The target is a DUF2577 domain-containing protein from Eubacteriales, possibly a single domain of it: MFLPEIQLSIKNYLETIKLTDYVYGEITSLSPLRIKIDQKLELPDSVIILTSNVIEKKIIVGVEEITINEGLQINDKVILLRVEKGQKFIVLSKVV

The starting nanobody, numbered sequentially along the chain: QVQLQESGGGLEQAGDSLRLSCAASGLSSSTYTMGWFRQAPGKEREFVAYISSNGDDTYYTNSVKGRFTISRDNAKNTVYLQMNSLKPEDTAVYYCARGLGGYSSRTANFYAYWGQGTQVTVSS

Structures and effects on binding are all computational judgments from modelled interfaces, and none has been measured.

The first mutant combines S28G and Y32G in CDR1. The backbone of S28 hydrogen-bonds to target E65, while Y32 rests against target E56 and K58. The pair is predicted to be deleterious, and the complex can no longer be modelled reliably. Losing the ring and loosening the loop with glycines could both contribute.

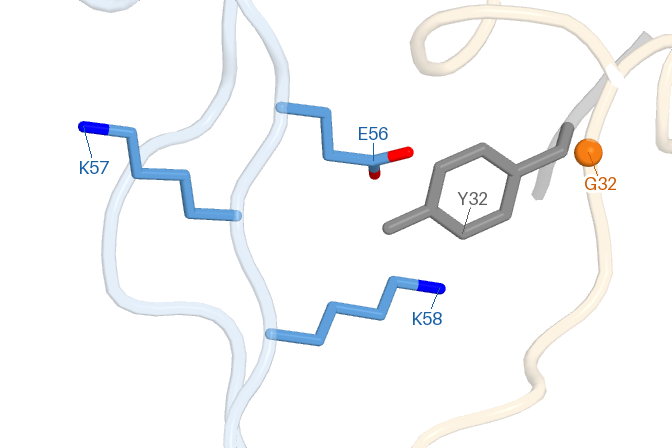
Y32G beside target E56, K57 and K58, with the old side chain in gray, the new one in orange and target residues in blue. Here and below, any dashes link polar atoms that lie close in one sampled model; some don't hold up in repeat predictions, and the text doesn't count them.

Next come L27Y and S105N. In CDR1, L27 contacts target I60 and E65; in CDR3, S105 hydrogen-bonds to target D45. Together they are predicted to be strongly deleterious, leaving the binding mode uncertain. Both replacements are larger, so crowding at either site is possible.

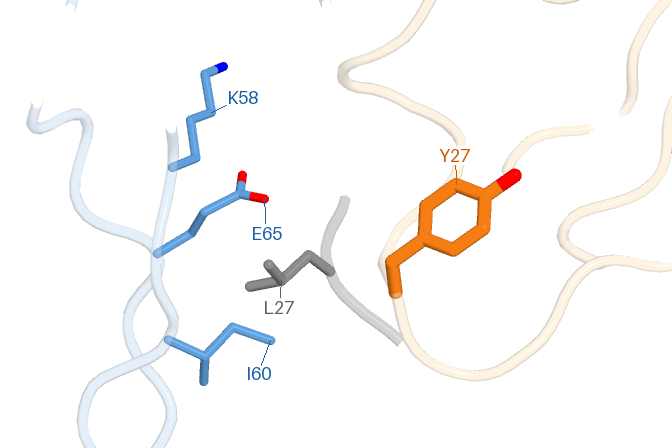
L27Y with target K58, I60 and E65.

Y32F, L100F, G101F and Y103H are tried together. Besides the Y32 contacts, this involves L100, which lies against target L50 and I55 and pairs backbones with E56, and G101, which grazes E56. Y103 nestles among target L30, L33, L50 and L72, hydrogen-bonding to the V54 and L72 backbones. The combination is predicted to be highly deleterious, with no dependable placement. A shorter, more polar histidine may suit the leucines poorly, though the added phenylalanines could also be responsible.

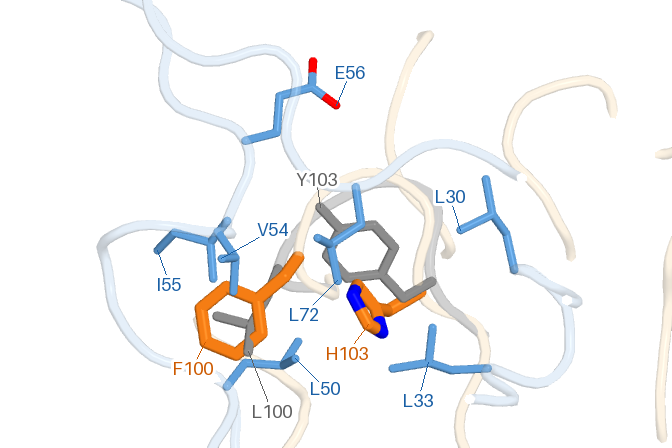
Y103H and L100F overlaid on the earlier pose, with target L30, L33, L50, I55, E56 and L72.

Y50M changes a CDR2 residue that only brushes target S31 and P32. It is predicted to be strongly deleterious, and the docking becomes unclear. Such light contacts do not explain this; perhaps the tyrosine supports the nanobody's own CDR3.

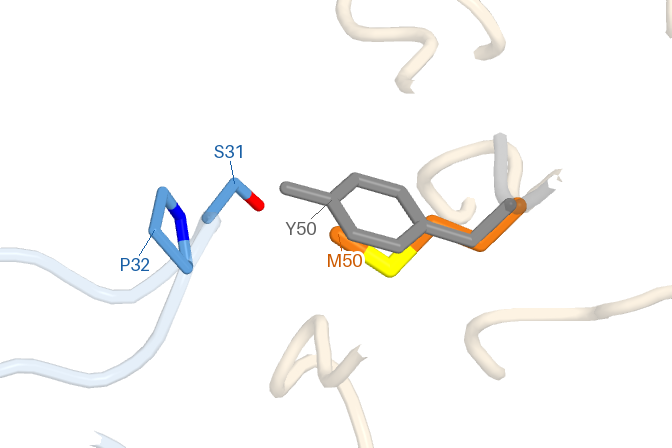
Y50M near target S31 and P32.

S104Y alters a CDR3 serine that forms backbone-to-backbone hydrogen bonds with target L30 and L33, and also bonds to S31. The substitution is predicted to be severely deleterious. No trustworthy complex emerges, probably because backbones this close leave little room for a ring.

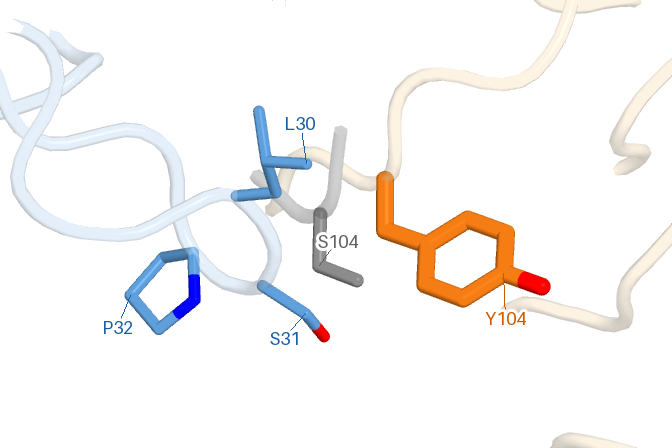
S104Y against target L30, S31 and P32.

Y103W with S104P changes both the tyrosine among the target's leucines and the serine paired with its backbone. This mutant is predicted to be strongly deleterious and has no well-defined position on the target. Tryptophan lacks the hydroxyl and proline lacks a backbone NH, so either could disrupt hydrogen bonding.

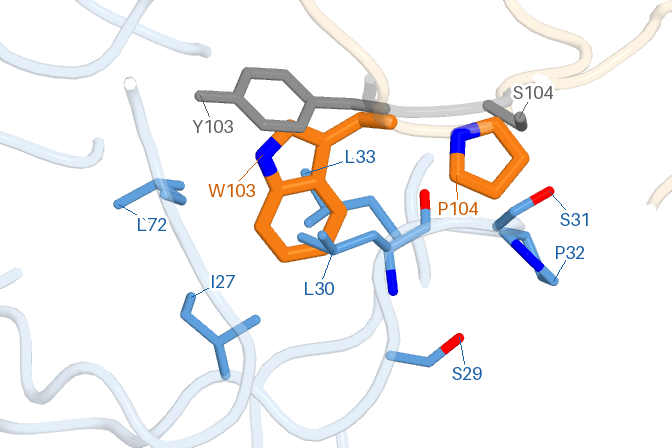
Y103W and S104P overlaid on the earlier pose, with target L30, S31, P32, L33 and L72.

T107I replaces a CDR3 threonine in marginal contact with target D45 and S46. It is predicted to be beneficial and becomes the running best. Isoleucine settles against target S46, suggesting that its extra length fills space threonine leaves open.

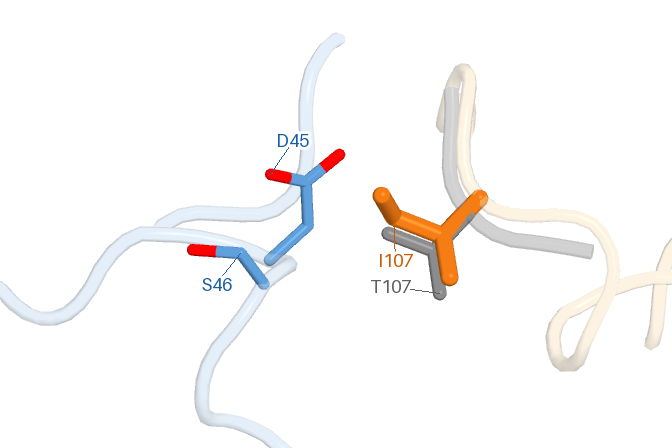
T107I beside target D45 and S46.

On that background, S28H changes the serine whose backbone bonds to target E65. The effect is predicted to be highly deleterious, with the nanobody's placement in doubt. Histidine could in principle keep a backbone bond, so the contacts give no clear explanation, though CDR1 may change shape.

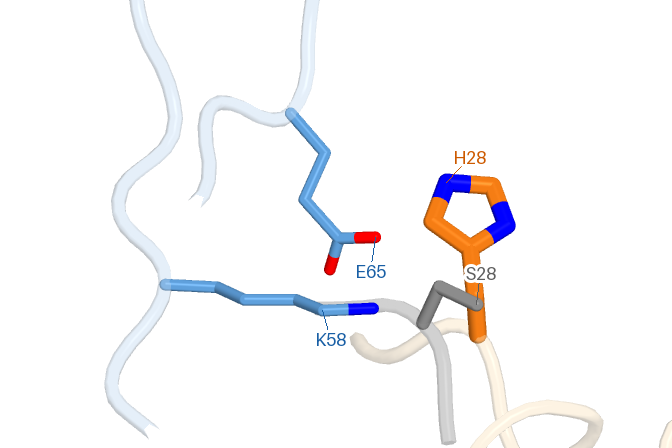
S28H with target K58 and E65.

The next mutant carries L27M, S104R, S105R and F110L. L27 now lies along target K58, I59, I60 and E65. S104 and S105 bond to the target's L30–L33 loop and D45, respectively, and F110 in CDR3 covers target L33, D45, I48 and L50. The set is predicted to be strongly deleterious and yields no reliable complex. Arginine might complement D45 in charge, but long side chains in place of close-fitting serines plausibly crowd the interface.

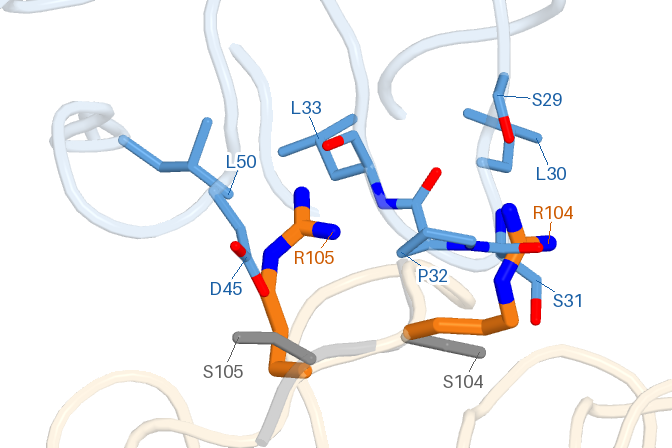
S104R and S105R overlaid on the earlier pose, with target L30, S31, L33 and D45.

S105A and R106G both face target D45, to which S105 hydrogen-bonds and which R106 only skims in the running best. The pair is predicted to be severely deleterious, and the binding mode is unresolved. Alanine removes the hydroxyl and glycine may loosen CDR3, but their effects cannot be separated.

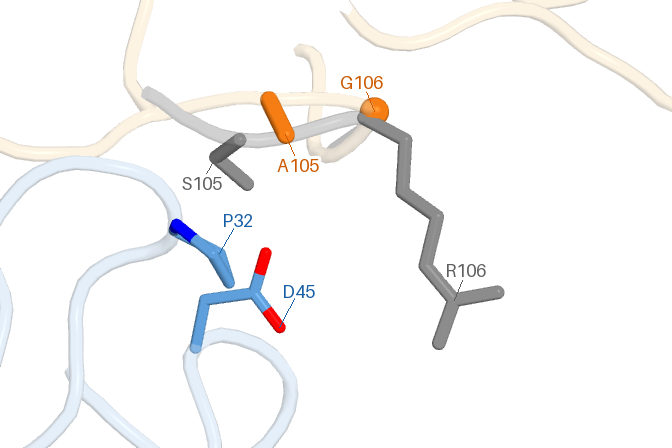
S105A and R106G overlaid on the earlier pose, with target P32 and D45.

In CDR2, Y50R accompanies D57N. Y50 sits at the fringe of target S31 and P32, while D57 hydrogen-bonds to S31. These are predicted to be strongly deleterious, without a credible docked structure. Asparagine can still hydrogen-bond, so the earlier Y50M result makes loss of the tyrosine the likelier cause.

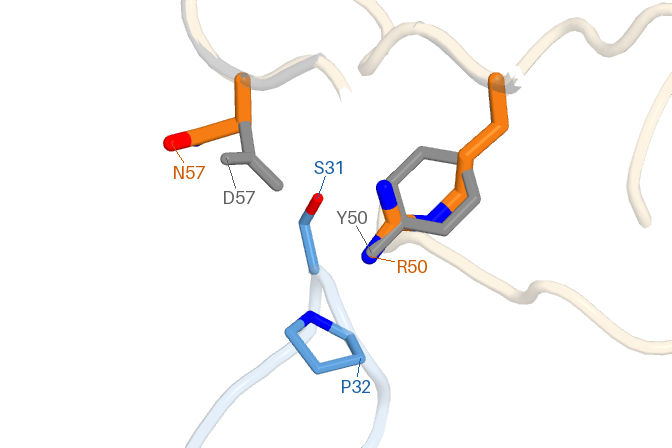
D57N and Y50R overlaid on the earlier pose, with target S31 and P32.

L27R puts a charge in place of the leucine lying along target K58–I60 and E65. It is predicted to be deleterious. Arginine bonds to the target's K58 backbone and still touches I60, and Y103 gains contact with target I55. However, the S28 bond to target E65, the T31 bond to target E56 and the Y32 contact with target K58 disappear. Accommodating arginine seems to shift CDR1 at a net cost.

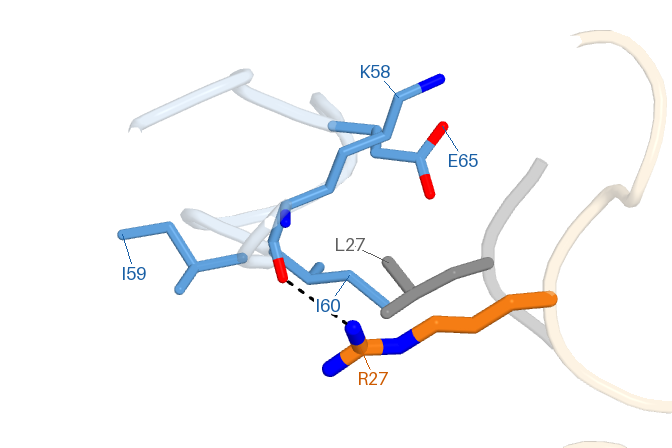
L27R with target K58, I59, I60 and E65.

Y103F removes just the hydroxyl from the tyrosine that contacts the target's leucines and G71 and bonds to its V54 and L72 backbones. This is predicted to be highly deleterious, and no convincing pose remains. Since the ring is retained, the hydroxyl probably anchors it by pairing with backbone groups in this otherwise greasy pocket.

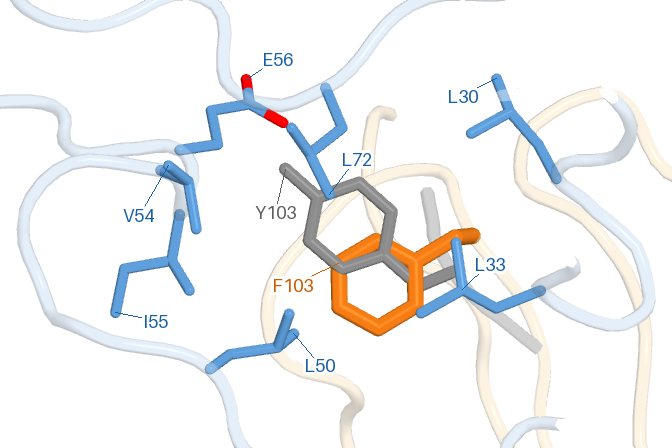
Y103F among target L30, L33, L50, V54 and L72.

Y32F is next paired with S104G. Y32 contacts target E56 and K58, now with a bond to the E56 backbone, and S104 bonds to target L30, S31 and L33. The mutant is predicted to be beneficial, so both substitutions join T107I in the running best. F32 still contacts target E56 and K58, G104 keeps the backbone pairing with L30 and L33, and I107 reaches target D45. Neither 32 nor 104 retains its other hydrogen bond, T31 loses its bond to target K58, and D57 lets go of target S31. Glycine may ease the close backbone approach, though the gain could belong to either substitution.

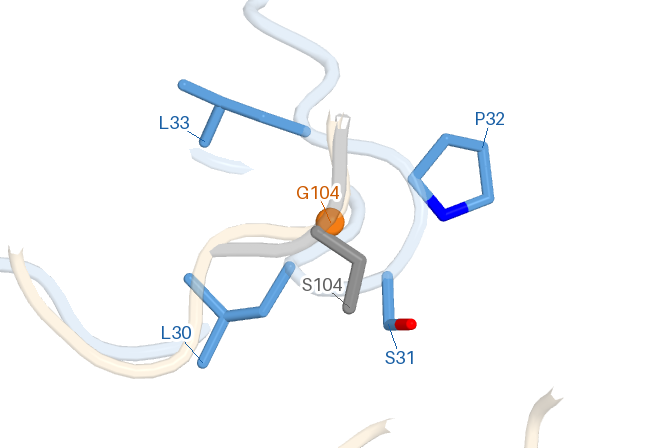
S104G beside target L30, S31, P32 and L33.

L27G with S105N removes the side chain along target K58–I60 and enlarges the serine bonded to target D45. The result is predicted to be strongly deleterious, with no secure placement. Lost leucine packing, a poorly fitting amide beside D45, or both could account for it.

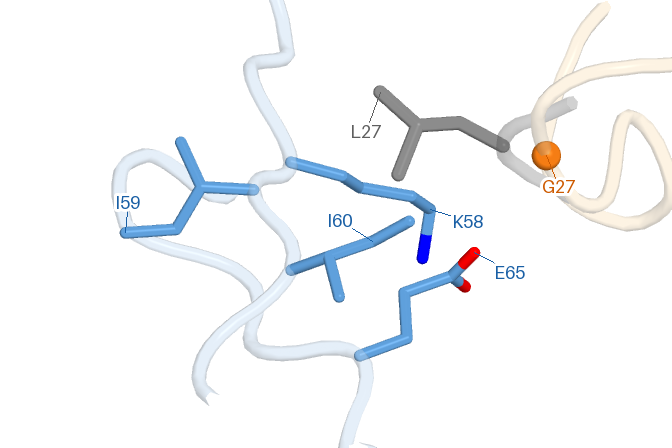
L27G overlaid on the earlier pose, with target K58, I59, I60 and E65.

G101R and I107V change the glycine grazing target E56 and the isoleucine against target D45 and S46. They are predicted to be severely deleterious, and the modelled complex is unreliable. Position 101 may lack room for arginine despite the nearby acid, while valine gives up the reach isoleucine added.

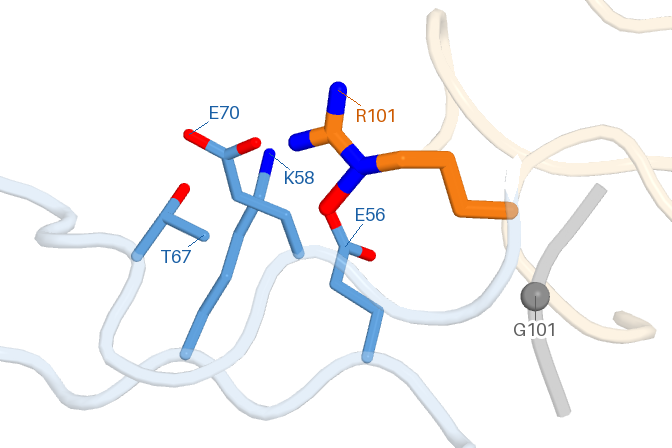
G101R with target E56, K58, T67 and E70.

L27Q is combined with S52A. L27 has the same contacts as before, and S52 in CDR2 lightly touches target S31. The pair is predicted to be strongly deleterious, leaving the orientation undetermined. Glutamine may be a poor partner for the target's isoleucines, but loss of the serine hydroxyl could matter too.

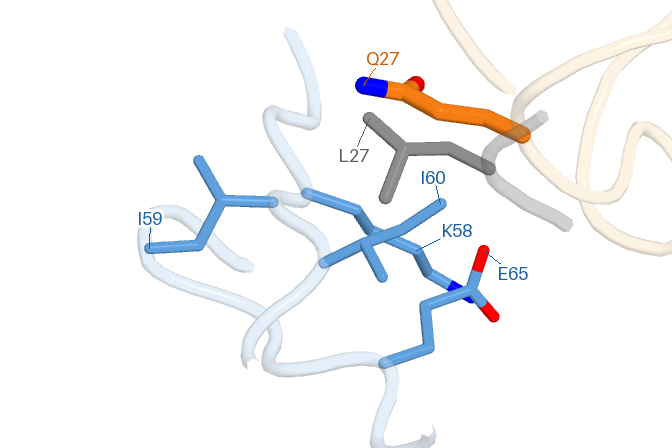
L27Q beside target K58, I59, I60 and E65.

Another mutant brings together S52N, G102P, R106T and F110N. S52 is at the edge of target S31, G102 brushes target L30, S31 and E56, R106 skims target D45, and F110 covers target L33, D45, I48 and L50. The combination is predicted to be beneficial, and all four enter the running best.

T106 hydrogen-bonds to target D45 through both backbone and side chain. N110 bonds to the target's I48 and L50 backbones while still touching L50, and N109 gains contact with target I49. N52 rests on target S31, to which D57 bonds again, whereas L27 leaves target K58–I60. P102 makes little contact but may stiffen CDR3. Short polar side chains appear to suit the acid and available backbone here, although no substitution is isolated.

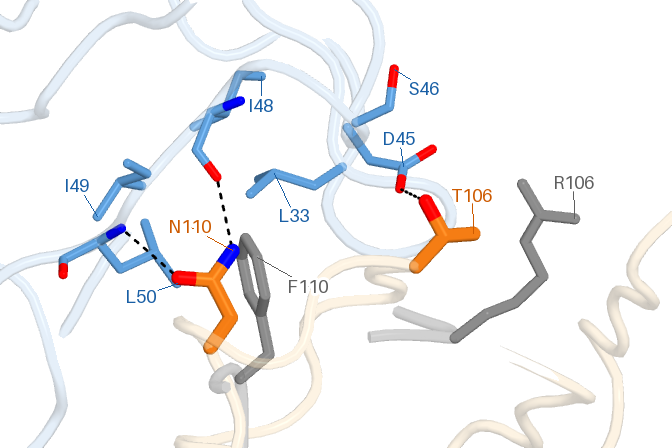
F110N and R106T with target L33, D45, S46, I48, I49 and L50.

I107F puts a ring where isoleucine meets target S46. It is predicted to be highly deleterious, and the complex loses its defined pose. This site probably accepts a moderate aliphatic side chain more readily than a broad, rigid one.

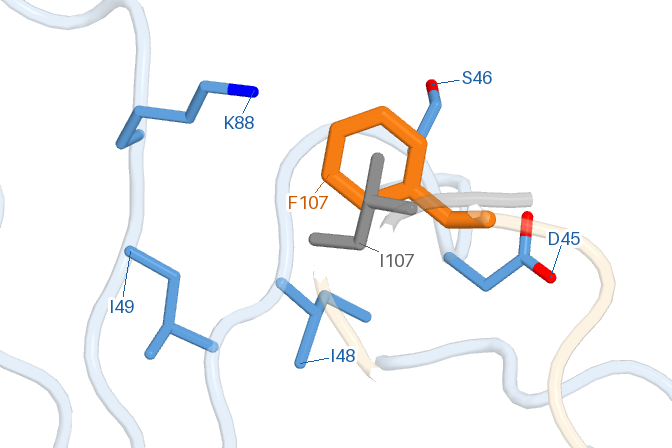
I107F near target D45, S46, I48, I49 and K88.

The best design overall carries Y32F, S52N, G102P, S104G, R106T, T107I and F110N. It is predicted to be a large improvement on the start, with moderate confidence in its interface: QVQLQESGGGLEQAGDSLRLSCAASGLSSSTFTMGWFRQAPGKEREFVAYINSNGDDTYYTNSVKGRFTISRDNAKNTVYLQMNSLKPEDTAVYYCARGLGPYGSTIANNYAYWGQGTQVTVSS

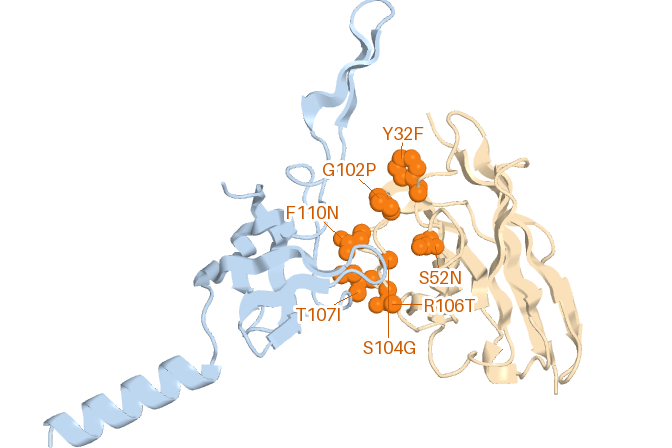
The final complex, with the target pale blue, the nanobody pale orange and side chains that differ from the start as orange spheres.

For this target, the predictions favor an interface carried by CDR3, combining hydrophobic packing with hydrogen bonds to the target's backbone. Keep binder Y103, hydroxyl included, among target L30, L33, L50 and L72, and L100 against target L50 and I55. Position 104 does best small, with its backbone free to pair with target L30 and L33. Isoleucine suits 107, beside target S46. The favored combination also has short polar residues: T106 for target D45, N110 for the target's I48 and L50 backbones, N109 against target I49, and N52 and D57 at target S31.

The predictions argue against bulk or proline at 104, phenylalanine at 107, and replacing binder Y50 or Y103. Keeping G101 and S105 looks prudent, though they were only changed in combinations. CDR1 is no longer a main contact in the final model, but every mutant altering L27 or S28 is predicted to be deleterious, so those are best retained too.